The target was a bacterial ribonuclease P protein component.

Target sequence: MAATGQRQAGRRGQRRRLSHSADFDRAFREGRSFATRHLVLHVFLRSEADAPADDPLAPRLGVSVGRRVGGAVERNRVKRLLREAFWMVAPSLPPTHDFVLVARSEAAELARAGGEQAFEQALRELVVEAGLSG

Starting minibinder sequence: GKEEVKRLFEKAGRKYEKKIQAKAQELLREGRFDESGFEELKELYREFFREAQEIYRKARSKVETGDLSKLYIDITMDVLTVLYKRIDILKAQ

Predicted complex (target, then binder):
């Protein structure tokens, strides 16, 4: 009996990523789009056919950064902080949606100055702009 | 192909950068340095964003998805940079 993945899934609600280019494409093509100073968001309401079988309400998150954010180390740091901030905010977000967040180059300064908490604030501002406050 | 689609994104970007720059100059002349003025600039960005998504949708069959996403991200970030540069100038007044 393999139980290793079950431990992660049960503790926080599973943190699901968009890992396929087709999911990013669909969000860019058909999602509602919103922007603030540091971040751009596309939001796509999934059909039941696309729902994860073990958590059909779970949000999924894709992150990207522009080439102007910097080198690979900085880009990966920004992506990691964005993901951590998103999952802190996620309980207040509507279910059954895919979210694609894109960071501007100014987000690298935000990451250096304030880390995850600064990204949480930026993301809450974006959620208000998008009318997603629940 | 990819170069044609890149030109379409760049043309839309230049159009809206000019609109944003012109509106920002108007706000500066009128002494409007408040959220109402900034919202007018943001609305121009939203118009651009809708046009950029339409270019994306029409280009899907012509450009590989990874390349298309990169062009789209690049132009949407470039115009957003222009927007916030103008807002920052107005806030500094």
């Amino acid at each position: 009996m393999a139980a290793t993945g079950q431990r992660q899934a049960g503790r926080r609600g599973q943190r699901r990523r968009l890992s396929h280019s087709a999911d990013f494409d669909r969000a860019f093509r058909e999602g509602r789009s919103f922007a603030t100073r540091h971040l751009v968001l596309h939001v796509f309401l999934r059909s039941e056919a696309d729902a994860p079988a073990d958590d059909p309400l779970a949000p999924r998150l894709g992150v990207s950064v522009g080439r102007r954010v910097g080198g690979a180390v900085e880009r990966n740091r920004v992506k990691r902080l964005l993901r951590e901030a998103f999952w802190m905010v996620a309980p207040s977000l509507p279910p059954t949606h895919d979210f694609v967040l894109v960071a501007r180059s100014e987000a690298a300064e935000l990451a250096r100055a304030g880390g995850e908490q600064a990204f949480e604030q930026a993301l809450r501002e974006l959620v208000v702009e998008a009318g997603l406050s629940g | 192909g990819k170069e044609e689609v890149k030109r379409l994104f760049e043309k839309a970007g230049r159009k809206y950068e000019k609109k944003i720059q012109a509106k920002a100059q108007e706000l500066l002349r009128e002494g409007r340095f408040d959220e109402s003025g900034f919202e007018e600039l943001k609305e121009l960005y939203r118009e651009f964003f809708r046009e950029a998504q339409e270019i994306y949708r029409k280009a899907r069959s012509k450009v590989e998805t990874g390349d298309l996403s990169k062009l789209y991200i690049d132009i949407t970030m470039d115009v957003l940079t222009v927007l916030y540069k103008r807002i920052d100038i107005l806030k500094a007044q």

All structures and outcomes here were computed from predicted models of the complex, not measured.

Round 1 tried Y84D, which left the expected binding about the same. In the binder's third helix, Y84 had rested against the target's loop residues T36 and R37. Aspartate gave up T36 but formed salt bridges with R37 and R104, perhaps trading lost surface for favorable charge. The starting sequence remained the working design.

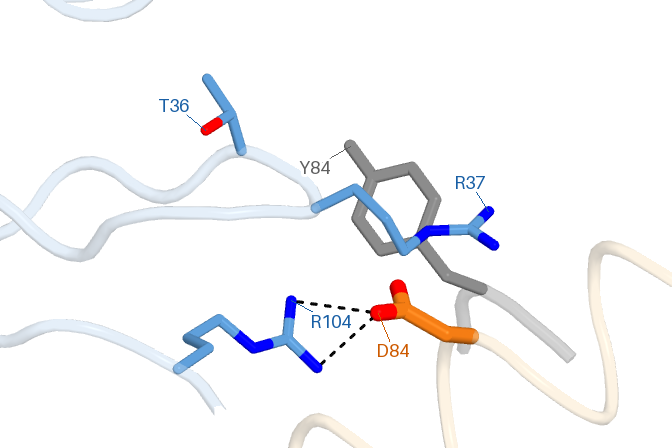
Y84D near the target's T36, R37 and R104, with the old side chain gray, the new one orange and target residues blue. Each close-up shows one of several predicted models, with close polar atoms joined by dashes; the text counts only contacts that most of the models share.

With D88T, in round 2, the design was expected to be a much weaker binder. D88, farther along the same helix, had formed a salt bridge with the target's R37, which neutral threonine cannot do. The variant could not be placed reliably on the target, so blaming the missing charge was only an inference. D88 stayed.

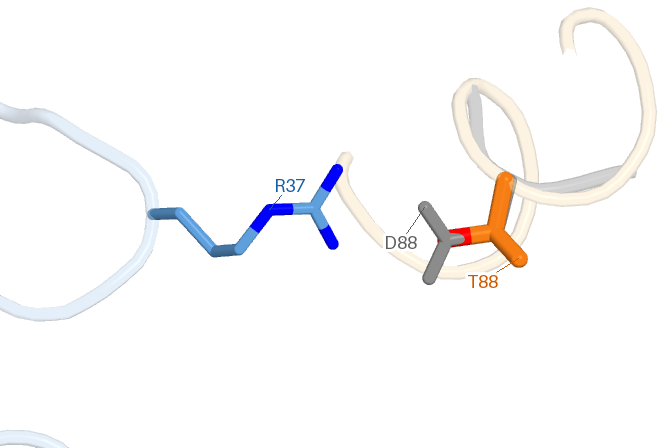
D88T beside the target's R37, with the variant laid onto the earlier design's pose.

Round 3 brought T65V and a design expected to be a stronger binder. Both side chains, early in the third helix, touched the target's S21 and D25, so the contacts offered little explanation. Valine replaces threonine's hydroxyl with a methyl group, which may have suited a site where that hydroxyl made no hydrogen bond to the target. V65 joined the working design.

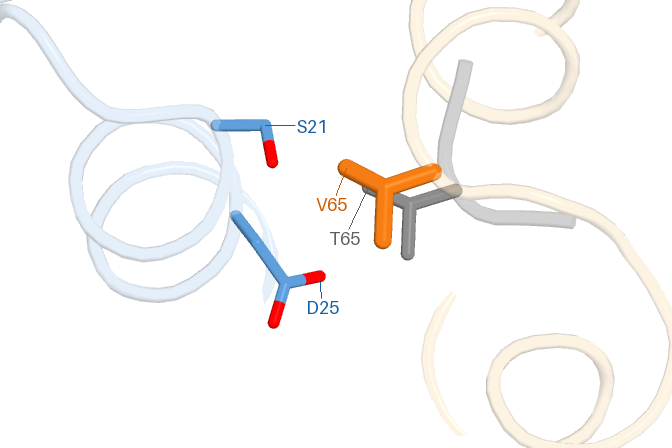
T65V next to the target's S21 and D25.

F49D, in round 4, was also predicted to bind more strongly. F49, in the binder's second helix, had lain across the target's strand residues S33, V40 and H42, whereas aspartate simply hydrogen-bonded to S33. A small polar group apparently suited this spot better than a ring, despite covering less surface. The substitution was carried forward.

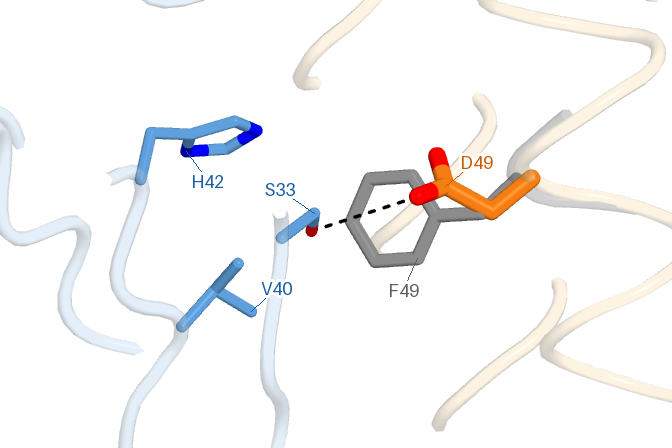
F49D facing the target's S33, V40 and H42.

In round 5, Y56N gave what was expected to be a weaker binder. From the second helix, Y56 had hydrogen-bonded to the target's D25 and nestled against D25, F28 and R29. The shorter asparagine reached only R29, and the binder's R60 also lost its salt bridge to D25. The tyrosine, which probably supported this whole patch, was retained.

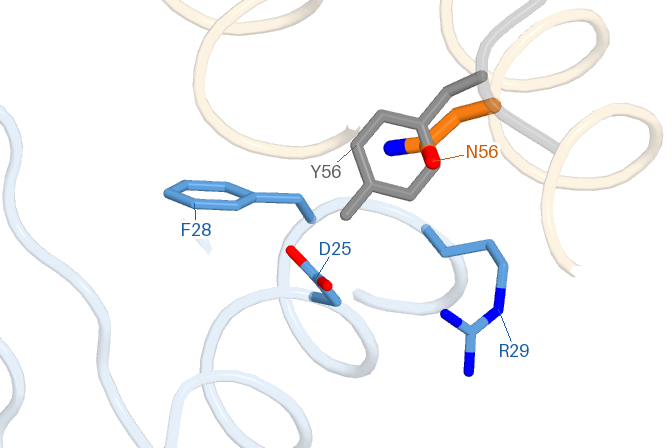
Y56N among the target's D25, F28 and R29.

A much weaker binder was predicted for D49Y in round 6. Tyrosine touched the target's S33 and H42 but lacked aspartate's hydrogen bond to S33, and the binder's Y72 no longer leaned on H42. Since phenylalanine had also fared worse than aspartate, aromatic bulk or the absence of that bond was a plausible cause. D49 remained.

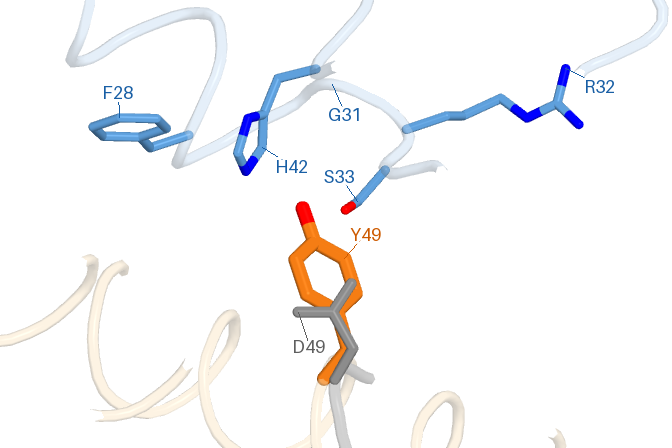
D49Y with the target's F28, G31, S33 and H42.

Round 7 tested L80F, and the expected binding fell sharply. L80, in the third helix, had sat against the target's A35 and R104. The variant yielded no trustworthy arrangement of the complex, so its contacts could not be read, although a rigid ring may have fitted poorly in leucine's space. The working design kept L80.

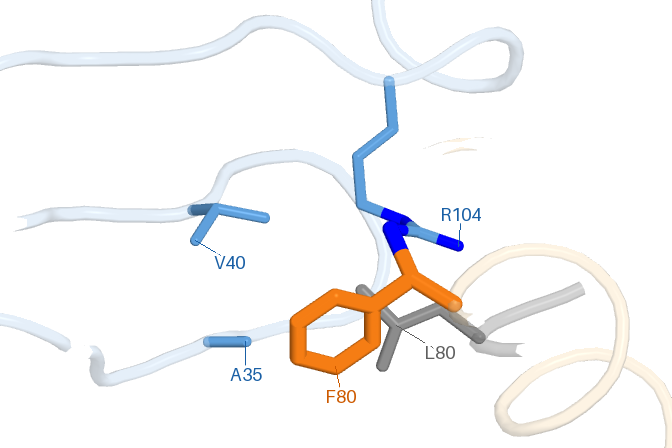
L80F near the target's A35, V40 and R104.

R46N made no real difference to the predicted binding in round 8. R46, in the second helix, had formed a salt bridge with the target's E129, while asparagine found no consistent partner. That bridge seemed dispensable, as ion pairs exposed to water often are. With nothing gained, the substitution was not adopted.

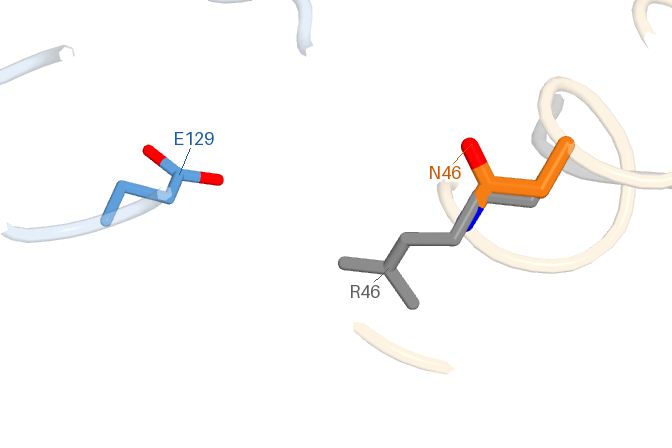
R46N opposite the target's E129.

The round 9 variant, Q53Y, was expected to be a far weaker binder. Q53 had reached from the second helix to hydrogen-bond with the target's backbone at F28 and G31. Tyrosine merely rested against F28, and the binder's Y56 lost touch with R29. The ring probably could not reproduce the bonding geometry of glutamine's slender amide, so Q53 stayed.

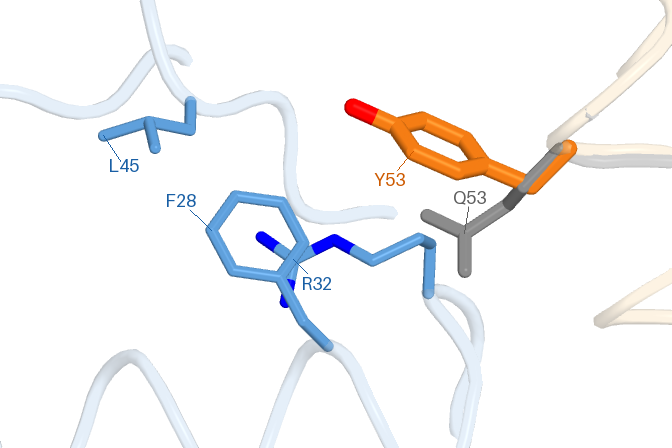
Q53Y near the target's F28, R32 and L45, with the old binder laid onto the new pose.

Round 10 introduced Y45V, which was expected to weaken binding. Y45, in the second helix, had covered the target's A35, but valine made no lasting contact, presumably because it was too short. A new hydrogen bond from the binder's Y84 to the backbone of the target's R37 did not make up the difference. Y45 was kept.

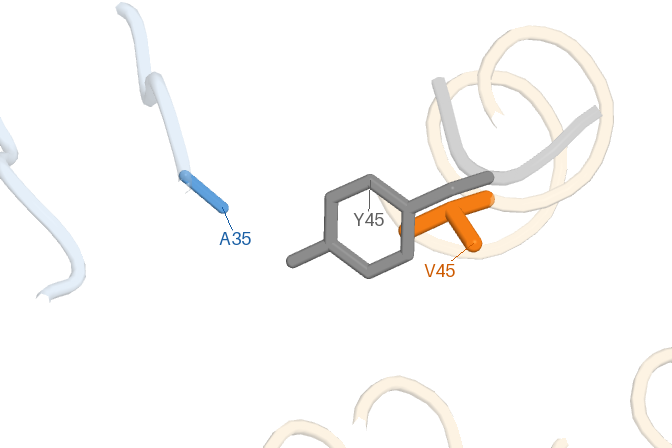
Y45V beside the target's A35.

Y72F, in round 11, was expected to bind about as well as the working design. Removing the hydroxyl from this third-helix residue eliminated a hydrogen bond to the target's H42, but the ring still lay against F28 and H42. That bond had already come and gone in other variants, suggesting that the ring mattered more. The working design was unchanged.

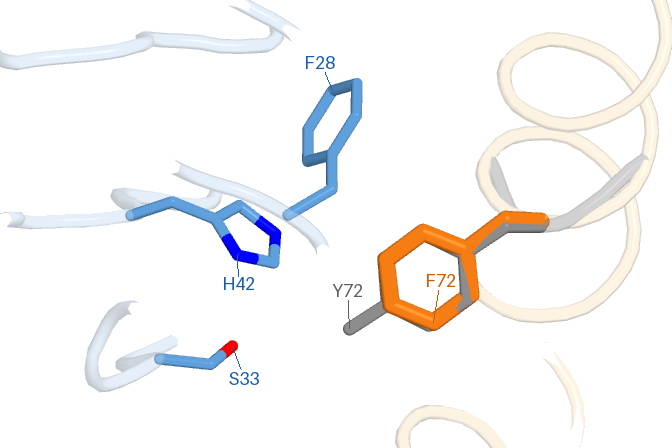
Y72F against the target's F28, S33 and H42.

For L80M in round 12, the prediction was a much weaker binder. Methionine touched the target's A35 and R104 just as leucine had, so the contacts did not explain the drop. Together with L80F, the result suggested that leucine's compact, branched shape mattered beyond being hydrophobic. L80 again stayed.

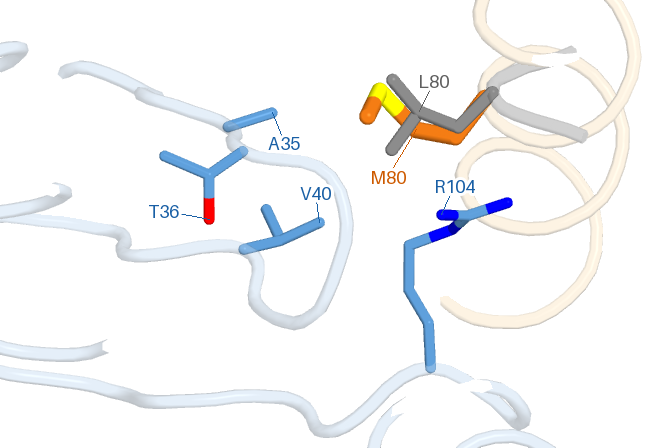
L80M with the target's A35, V40 and R104.

Round 13 tried D88A, and this too was expected to be a far weaker binder. Alanine lost the salt bridge to the target's R37 and made no dependable contact of its own. The binder's K91 no longer sat near the like-charged R37, but any relief was insufficient. Alanine favors helices, so its poor showing alongside threonine's pointed to the missing carboxylate. D88 was retained.

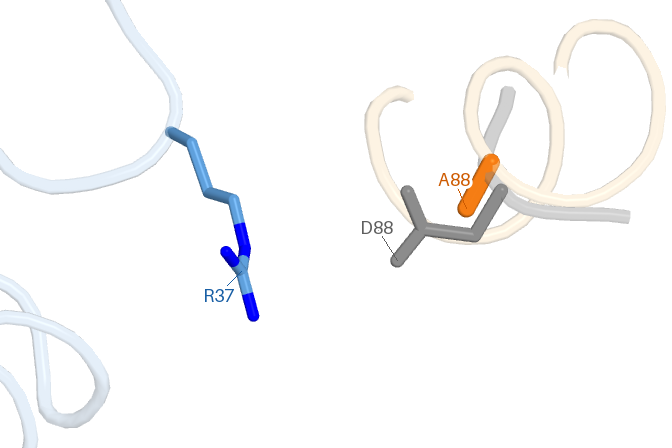
D88A opposite the target's R37.

M77D, in round 14, produced a design expected to be a stronger binder. M77, in the third helix, had touched the target's V40, V102 and R104. Aspartate left the valines and formed salt bridges with R68 and R104, plus hydrogen bonds to R104 and S105. Nearby, the binder's D74 and D78 lost their bridges to the target's R67, while D74 gained a hydrogen bond with R68. Placing an acid between arginines probably outweighed the lost hydrophobic contact, and D77 entered the working design.

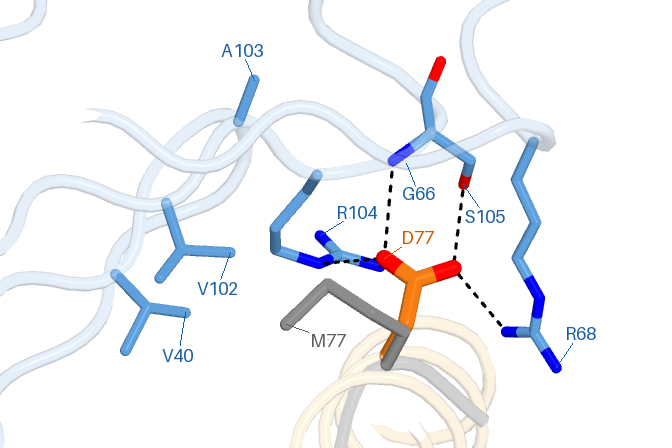
M77D among the target's V40, R68, V102, R104 and S105.

In round 15, L80S was expected to be a weaker binder. Serine hydrogen-bonded to the target's R104 but no longer reached A35, and the binder's Y45 also left A35 for R104. New polar bonds apparently could not replace leucine's fit, consistent with the larger replacements also faring worse. The substitution was discarded.

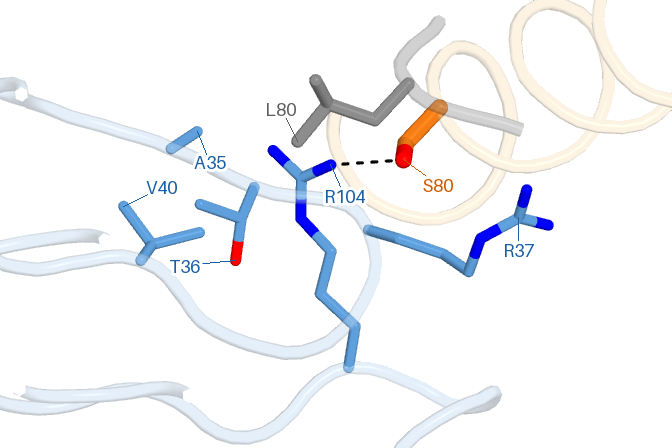
L80S near the target's A35 and R104.

Predicted binding dropped steeply with Y84R in round 16. Arginine lost tyrosine's contact with the target's T36 and lay against R37, putting like charges together. Aspartate had also lost T36 without an overall penalty, so the positive charge was the likelier problem. Y84 remained.

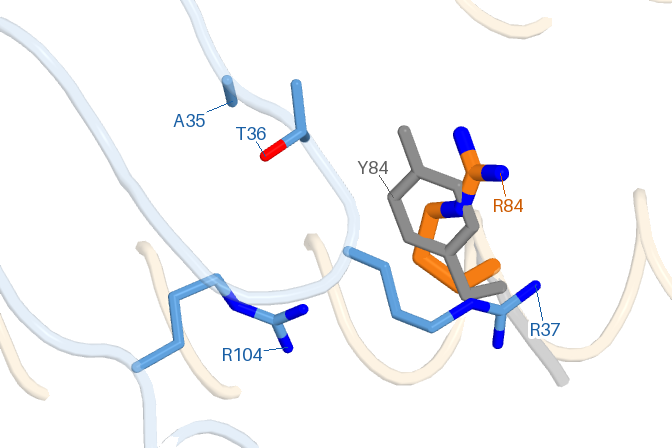
Y84R beside the target's T36, R37 and R104.

Round 17 tested R60K, which was expected to be neither a stronger nor a weaker binder. Like arginine, lysine reached from the second helix to form a salt bridge with the target's D25 while lying close to the positively charged R29. Either long, basic side chain seemed adequate, and R60 was kept.

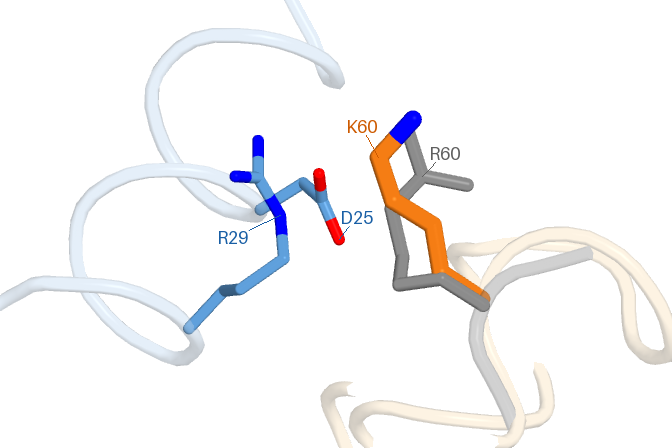
R60K with the target's D25 and R29.

The best design overall carried T65V+F49D+M77D. It was expected to be a much stronger binder than the starting design, and its interface was predicted with confidence.

Final sequence: GKEEVKRLFEKAGRKYEKKIQAKAQELLREGRFDESGFEELKELYREFDREAQEIYRKARSKVEVGDLSKLYIDITDDVLTVLYKRIDILKAQ

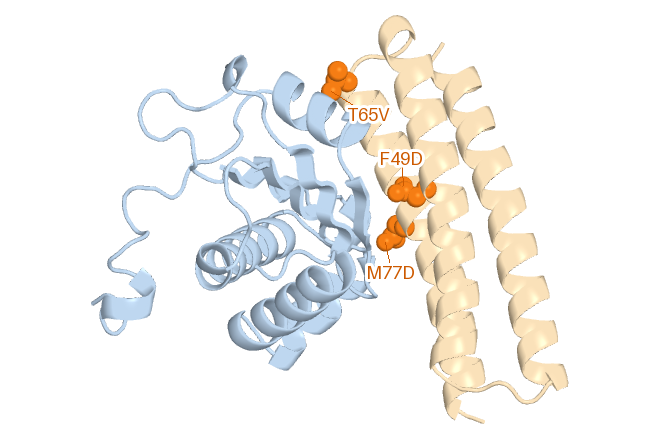
The final complex, with the target pale blue, the binder pale orange and the side chains that differ from the start as orange spheres.

Along the binder's third helix, the predictions favored acids facing the target's arginines: D77 between R68 and R104, and D88 opposite R37. Neutral replacements at 88 were costly, as was arginine at 84, where tyrosine or aspartate served about equally. Between these charged sites, binder position 80 favored leucine against the target's A35 and R104 over larger, more flexible or small polar alternatives. Valine was preferred to threonine at 65, and either aromatic ring tested at 72 could cover the target's F28 and H42.

Along the second helix, the predictions favored glutamine at 53 for bonding to the target's backbone, and tyrosines at 45 and 56 for reaching the target's A35 and its D25, F28 and R29 patch. Position 49 favored a small acid bonded to the target's S33, while the salt bridge from 46 was dispensable and 60 accepted arginine or lysine. The changes to avoid, by these predictions, were aromatic rings at 49, 53 or 80, short replacements for the tyrosines at 45 and 56, and lost negative or added positive charge facing the target's R37.